# Varying a nanobody against a bacterial ferredoxin

The target is a bacterial ferredoxin: MTYVILGSCVLDTACLDACPVDCIRPRPGDPDFQVAEMLYIDPASCVNCNACREACPIDAIQSERSLPGDMHAYPAINAGYFDHVHE

The starting nanobody, numbered sequentially along its chain, is: QVQLQESGGGLVQAGGSLRLSCAASERSFILGSMGWFRQGPGKEREFAAAISRFRGITYYADSVKGRFTISRDNDKNTVYLQMNSLKPDDTAVYYCAARLPYYRGYPETESDYDYWGQGTQVTVSS

Co-folded model of the target and the binder:
């Protein structure tokens, strides 16, 4: 239903600037940016505009509908970042 | 389901070296940081070393800095711990551990790790 960032993300941050609703985290100024493995899209805020996928230089962002079967864990991984499980 | 399998433990003389390996099974591509925790006789389990998945950032406990080197081969889904200049105090069961990428804290926090190996014994004799 939304867009999803995959583990191939290299934290290029082009998608942060492209997202019109600012639903991608962490940003370079956030405390956890230095330890982040990837960036994450908040599915609650995503408006399905494709701007982030077009901006990503390595194609690390996909529509949820386009995910291969072995990538099906990534929607939950993106959503899980925004759940406050650990701080 | 992710499973972690350690190997490479054993008995070594003080000053010697060992290399531990931790192979991750199916679905390991979803993991973020992987690392090593150790539990010496009569002690609490403590952090030893960790490495991030893609950025290759390494983290070490002060007690092992300069002596241990963690590395990762993502193609083999395997993490290595090269342990040099071993001391009797390094005697412990060494556990491989992994966490999902979305944890926000430094990878030294044991409670972030959901996947654990069975442990491998390292014994350093004087």
């Amino acid at each position: 239903m939304t867009y999803v960032i995959l583990g191939s993300c290299v934290l290029d941050t082009a998608c942060l600037d492209a997202c019109p609703v600012d639903c991608i985290r962490p940003r370079p100024g956030d405390p956890d940016f230095q330890v982040a493995e990837m960036l994450y899209i908040d599915p609650a805020s995503c408006v399905n505009c494709n701007a982030c996928r077009e901006a990503c230089p390595i194609d690390a962002i996909q529509s949820e509908r386009s995910l291969p079967g072995d990538m099906h864990a990534y929607p939950a991984i993106n959503a899980g970042y925004f759940d406050h499980v650990h701080e | 389901q992710v499973q972690l399998q350690e190997s490479g433990g054993g008995l070594v003389q003080a000053g010697g070296s060992l290399r531990l390996s931790c192979a991750a099974s199916e679905r390991s591509f979803i993991l973020g940081s992987m690392g090593w925790f150790r539990q010496g006789p009569g002690k609490e389990r403590e952090f030893a070393a960790a490495i991030s998945r893609f950025r290759g950032i390494t983290y070490y406990a002060d007690s092992v800095k300069g002596r241990f080197t963690i590395s990762r081969d993502n193609d083999k889904n395997t993490v290595y711990l090269q342990m040099n200049s071993l001391k009797p105090d390094d005697t412990a069961v060494y556990y491989c551990a992994a966490r999902l990428p979305y944890y926000r804290g430094y990878p030294e926090t044991e409670s972030d790790y959901d996947y654990w190996g069975q442990g491998t014994q390292v014994t350093v004799s004087s």

None of these binders has been made or tested, so every structure and binding effect is a prediction.

## The ends of the interface: CDR1 and CDR3

The first variant changes the nanobody's I to R at position 30 and Y to E at position 106, and is predicted to weaken binding. In the parent sequence, I30 in CDR1 rests on the target's I77, while Y106 in CDR3 touches target V35 and hydrogen bonds to Q34. With charges at both sites, the complex has no reliable modelled arrangement.

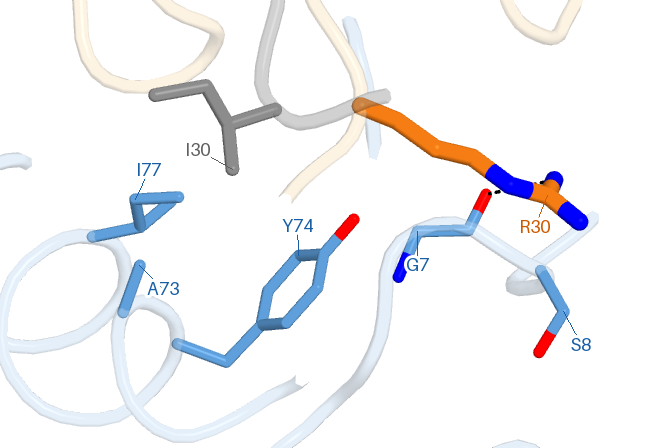
I to R at position 30, with the old side chain in gray, the new one in orange, and target residues including Y74 and I77 in blue. Dashes in these pictures mark polar contacts in a single prediction; the text counts only contacts that most of the models share.

## CDR2 and the neighboring CDR3 loop

Changing F to K at position 54 and R to S at position 104 is predicted to boost binding. Where F54 in CDR2 simply leans on target G7, the lysine hydrogen bonds to the backbone of G7 and C9, and its own backbone bonds to target E37. S104 still touches target D32 but gives up the arginine's hold on Y81. The lysine looks the likelier source of the gain, and both substitutions enter the parent sequence.

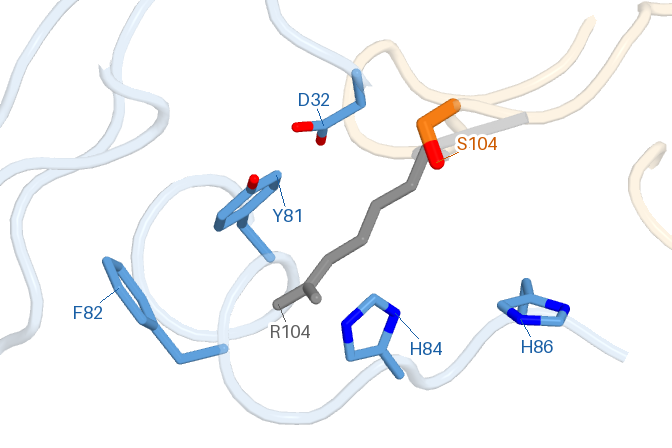
R to S at position 104, near target D32 and Y81.

Next come R to I at position 55 and P to R at position 101, a pair computed to be strongly unfavorable. R55 hydrogen bonds to the backbone of target Q34, which an isoleucine side chain cannot do. P101 nestles against target E37 and I77, where arginine may be too long. The variant finds no convincing placement.

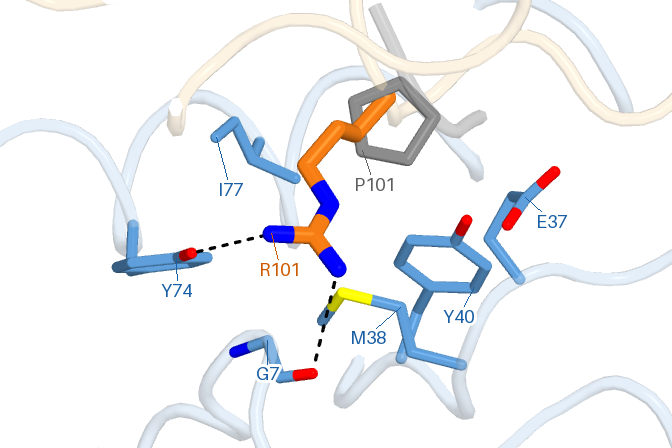
P to R at position 101, among target E37, Y40 and I77.

With S to R at position 52 and Y to R at position 106, the nanobody is predicted to bind more tightly. S52 only grazes target E37, whereas the longer arginine reaches V35. Position 106 makes no lasting contact before or after. The added reach may help, as may extra positive charge against an acidic target. Both substitutions are kept.

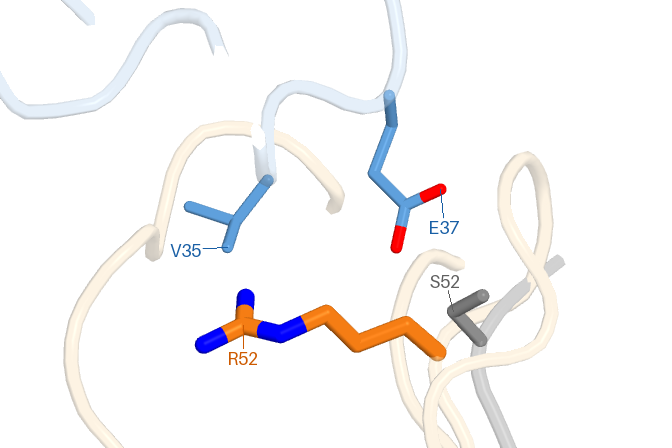
S to R at position 52, beside target V35 and E37.

## CDR3 on the target helix, and the edge of CDR1

Substituting R to K at position 27 and Y to L at position 102 is predicted to diminish binding sharply. R27 merely brushes target D70 and A73, but Y102 lies against target Y40, I77, G80, Y81 and H84. No dependable complex emerges, perhaps because leucine, though hydrophobic, cannot cover as much surface as the ring.

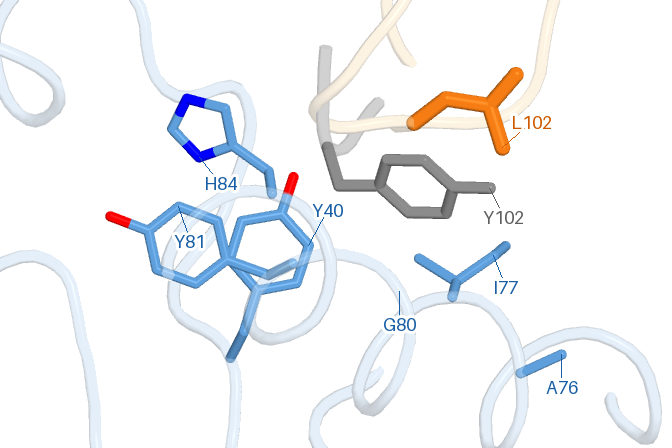
Y to L at position 102, facing target Y40, I77, G80 and Y81.

P to W at position 101 with Y to V at position 102 is predicted to be highly deleterious. Both original residues sit on target I77 and bond through their backbones to Y40. A bulky residue now replaces the compact one and a small residue replaces the ring, plausibly spoiling the fit, and the binding mode becomes uncertain.

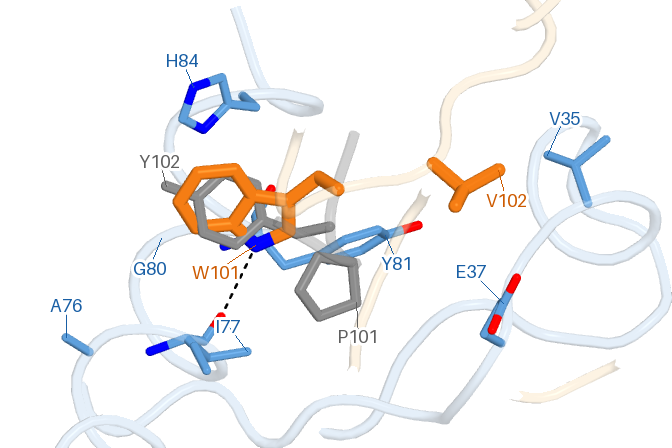
P to W at position 101 and Y to V at position 102, near target E37, I77 and Y81.

The following variant carries R to M at position 27 and G to R at position 32, and is predicted to bind much more weakly. Both original residues are peripheral, with G32 just skimming target E37, so lost contacts do not explain why it fails to dock convincingly. The loop may need glycine's small size or flexibility.

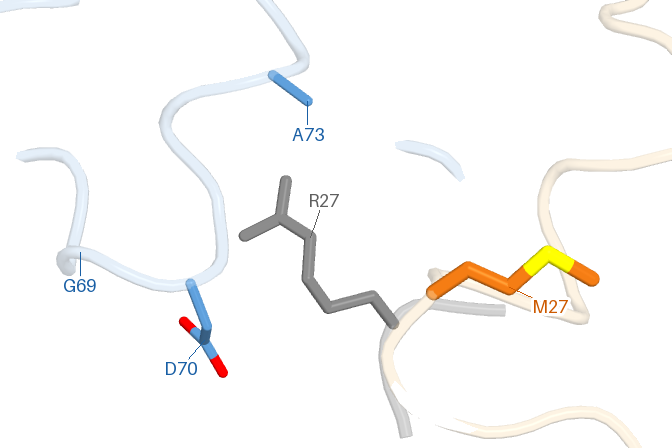
R to M at position 27, overlaid on the parent's pose near target D70 and A73.

For R to Y at position 27 and Y to Q at position 102, the computed effect is very unfavorable. Y27 finds no steady partner, and Q102 retains only target I77 from the tyrosine's broad footprint. The nanobody shifts, and its F29 and I30 lose contacts with target Y74.

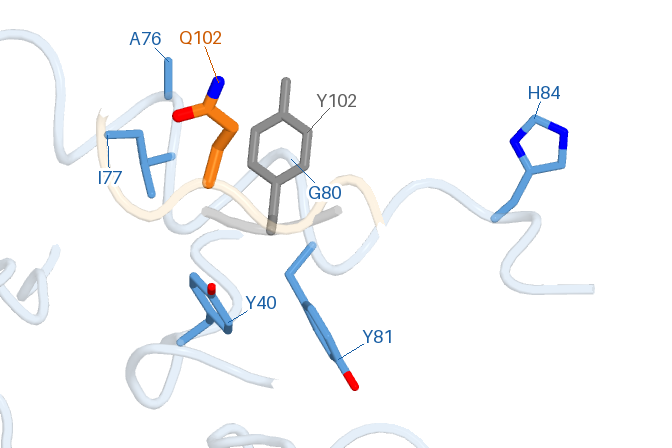
Y to Q at position 102, by target Y40, I77 and Y81.

## Around the target's G7, Y74 and I77

Changing F to G at position 29 and K to T at position 54 is predicted to weaken binding greatly. F29 lies on target D70, M71 and Y74, and glycine has no side chain to offer them. Threonine is probably too short to reproduce the lysine's bonds to target G7 and C9. The modelled complex is no longer trustworthy.

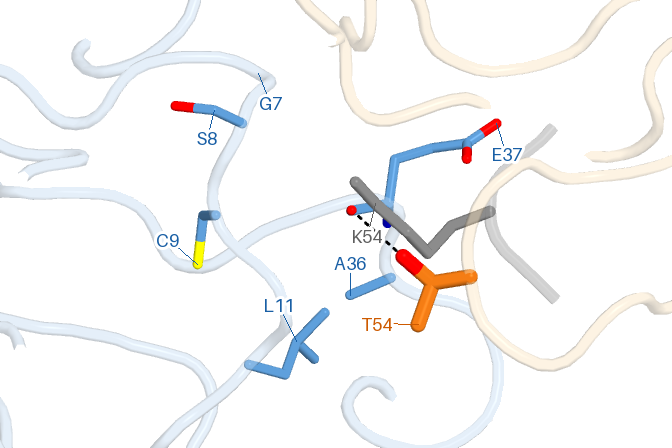
K to T at position 54, near target G7, C9 and L11.

F to R at position 29 plus P to V at position 101 is predicted to be deleterious. R29 touches target G7 instead of D70, M71 and Y74, and V101 touches M38 instead of E37 and I77. Their backbone bonds to target Y74 and Y40 survive, suggesting that the cost lies in side-chain fit.

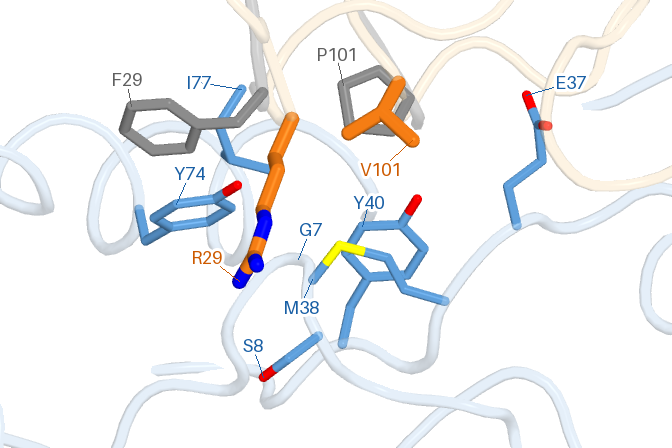
P to V at position 101 and F to R at position 29, with target G7, M38, Y74 and I77.

A single substitution, L to T at position 100, is predicted to diminish binding. L100 only grazes target I77, and threonine makes no stable contact. Nanobody I30 and K54 also lose touch with target A73 and L11, respectively, so the leucine may help by supporting the surrounding loops.

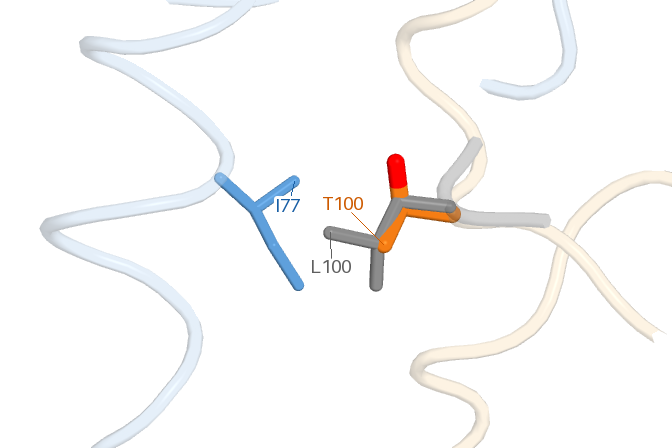
L to T at position 100, next to target I77.

## The target's D32, E37 and C-terminal tail

S to R at position 104, which restores the starting residue, is predicted to be beneficial. Serine touches only target D32. Arginine forms salt bridges with D32 and E87, rests on Y81 and bonds to its backbone, and makes a backbone-to-backbone bond with H86. A long, positive side chain appears well suited to bridging these acids. This variant becomes the parent sequence, and it suggests that the earlier gain came from K54 despite the serine.

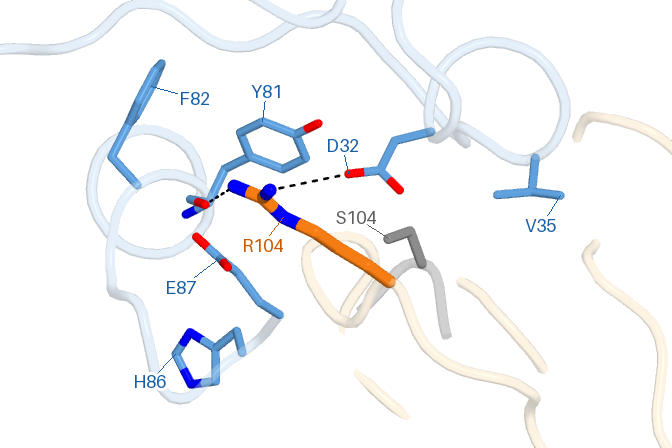
S to R at position 104, among target D32, Y81, H86 and E87.

S to P at position 33 is computed to be strongly unfavorable. Proline presses on target E37, which serine hardly touches, but the nanobody moves and the backbones of its R53 and K54 lose their bonds to E37. The rigid ring may crowd this spot, and new CDR1 contacts with target S8 and D70 do not compensate.

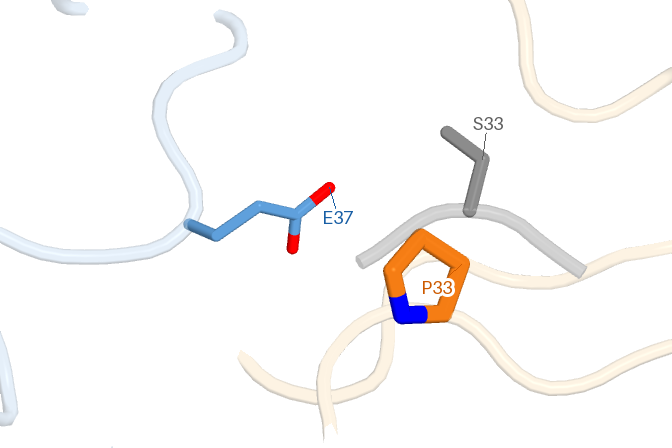
S to P at position 33, beside target E37.

## The surface around the target's Y40 and Y81

On its own, Y to E at position 102 is predicted to weaken binding severely. The tyrosine spans target Y40, I77, G80, Y81 and H86, and without it no credible docking remains. A carboxylate is likely a poor match for this largely nonpolar patch.

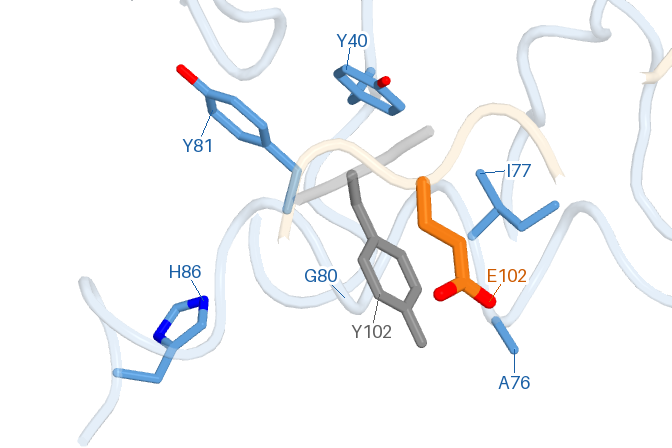
Y to E at position 102, facing target Y40, I77, Y81 and H86.

Combining L to R at position 100 with Y to G at position 102 is predicted to be very deleterious. A charge replaces the leucine near target I77, while glycine removes the ring that covers Y40 and Y81. The nanobody's placement is left unresolved.

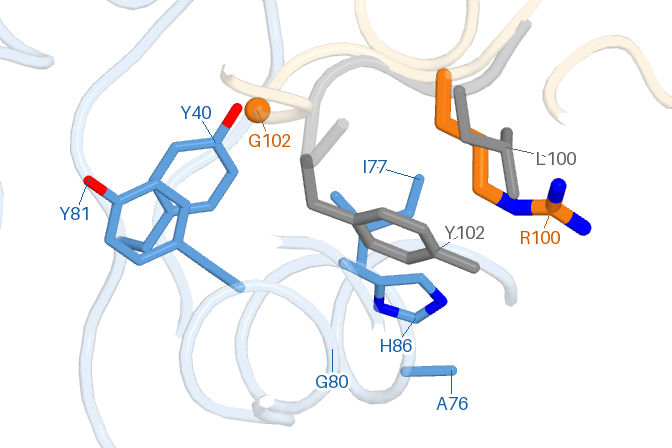
Y to G at position 102 and L to R at position 100, overlaid on the parent's pose near target Y40, I77 and Y81.

## The target's G7 loop, E37 and helix face

With K to F at position 54, another return to a starting residue, the nanobody is predicted to bind far more weakly. Phenylalanine contacts target V10, L11 and E37 and keeps the backbone bond to E37, but loses the bonds to G7 and C9. This loop seems to reward a hydrogen-bond donor more than a nonpolar ring.

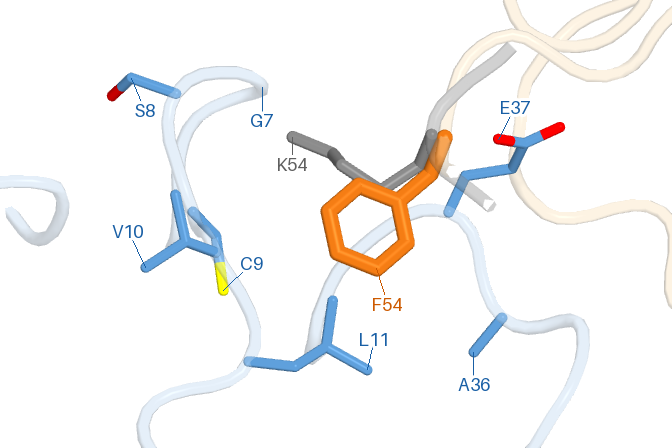
K to F at position 54, by target G7, C9, V10 and L11.

G to D at position 32 is predicted to diminish binding heavily. Glycine has only marginal contact with target E37, yet the variant yields no reliable complex. Aspartate could repel E37, but arginine also fares badly here in a paired substitution, so limited room or backbone strain fits both results better.

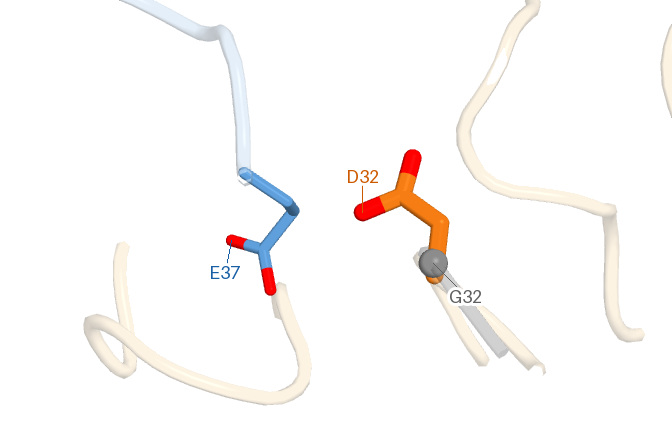
G to D at position 32, near target E37.

I to T at position 30 together with Y to N at position 102 is computed to be highly unfavorable. T30 keeps the backbone bond to target Y74 but loses the isoleucine's packing on Y74 and I77, and N102 scarcely reaches Y40 and I77. The nanobody shifts, probably because smaller, polar residues cover this helix poorly.

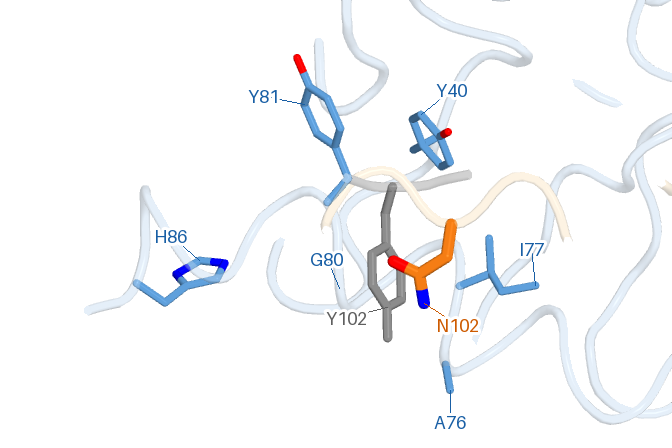
Y to N at position 102, near target Y40, I77 and Y81.

## What this ferredoxin asks of a binder

The best design has a confidently modelled interface and is predicted to bind much more tightly than the start. It carries S to R at position 52, F to K at position 54 and Y to R at position 106: QVQLQESGGGLVQAGGSLRLSCAASERSFILGSMGWFRQGPGKEREFAAAIRRKRGITYYADSVKGRFTISRDNDKNTVYLQMNSLKPDDTAVYYCAARLPYYRGRPETESDYDYWGQGTQVTVSS

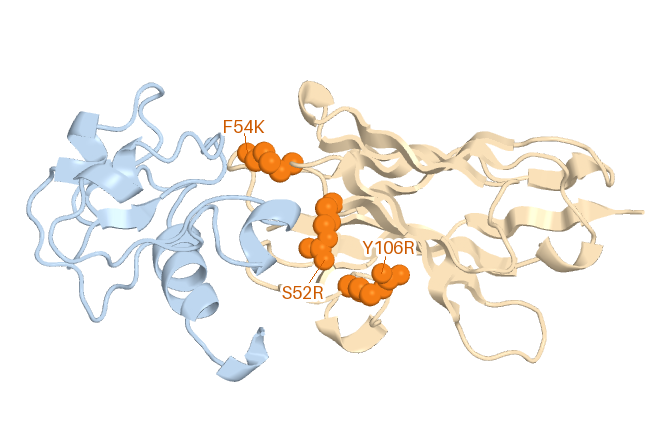
The final complex, with the target in pale blue, the nanobody in pale orange and the side chains that differ from the start as orange spheres.

The predictions favor a nonpolar center on the target's I77, formed by the nanobody's I30, a compact P101 and the broad ring of Y102. Every variant replacing that tyrosine is predicted to be much weaker, although only glutamate is tried alone and no other aromatic is tried.

Around that center, they favor long, positive side chains on the nanobody. K54 bonds to the backbone of target G7 and C9, R104 bridges target D32 and E87, R55 bonds to the target backbone at F33, Q34 and A36, and R52 rests on target V35. Single substitutions support K54 and R104, while the evidence for R52, R55, I30 and P101 comes from pairs.

The predictions argue against small or polar residues at nanobody position 102, phenylalanine at 54, proline at 33, threonine at 100 and charged replacements for G32. Even residues that hardly touch this target can matter, probably by holding the binding loops in shape.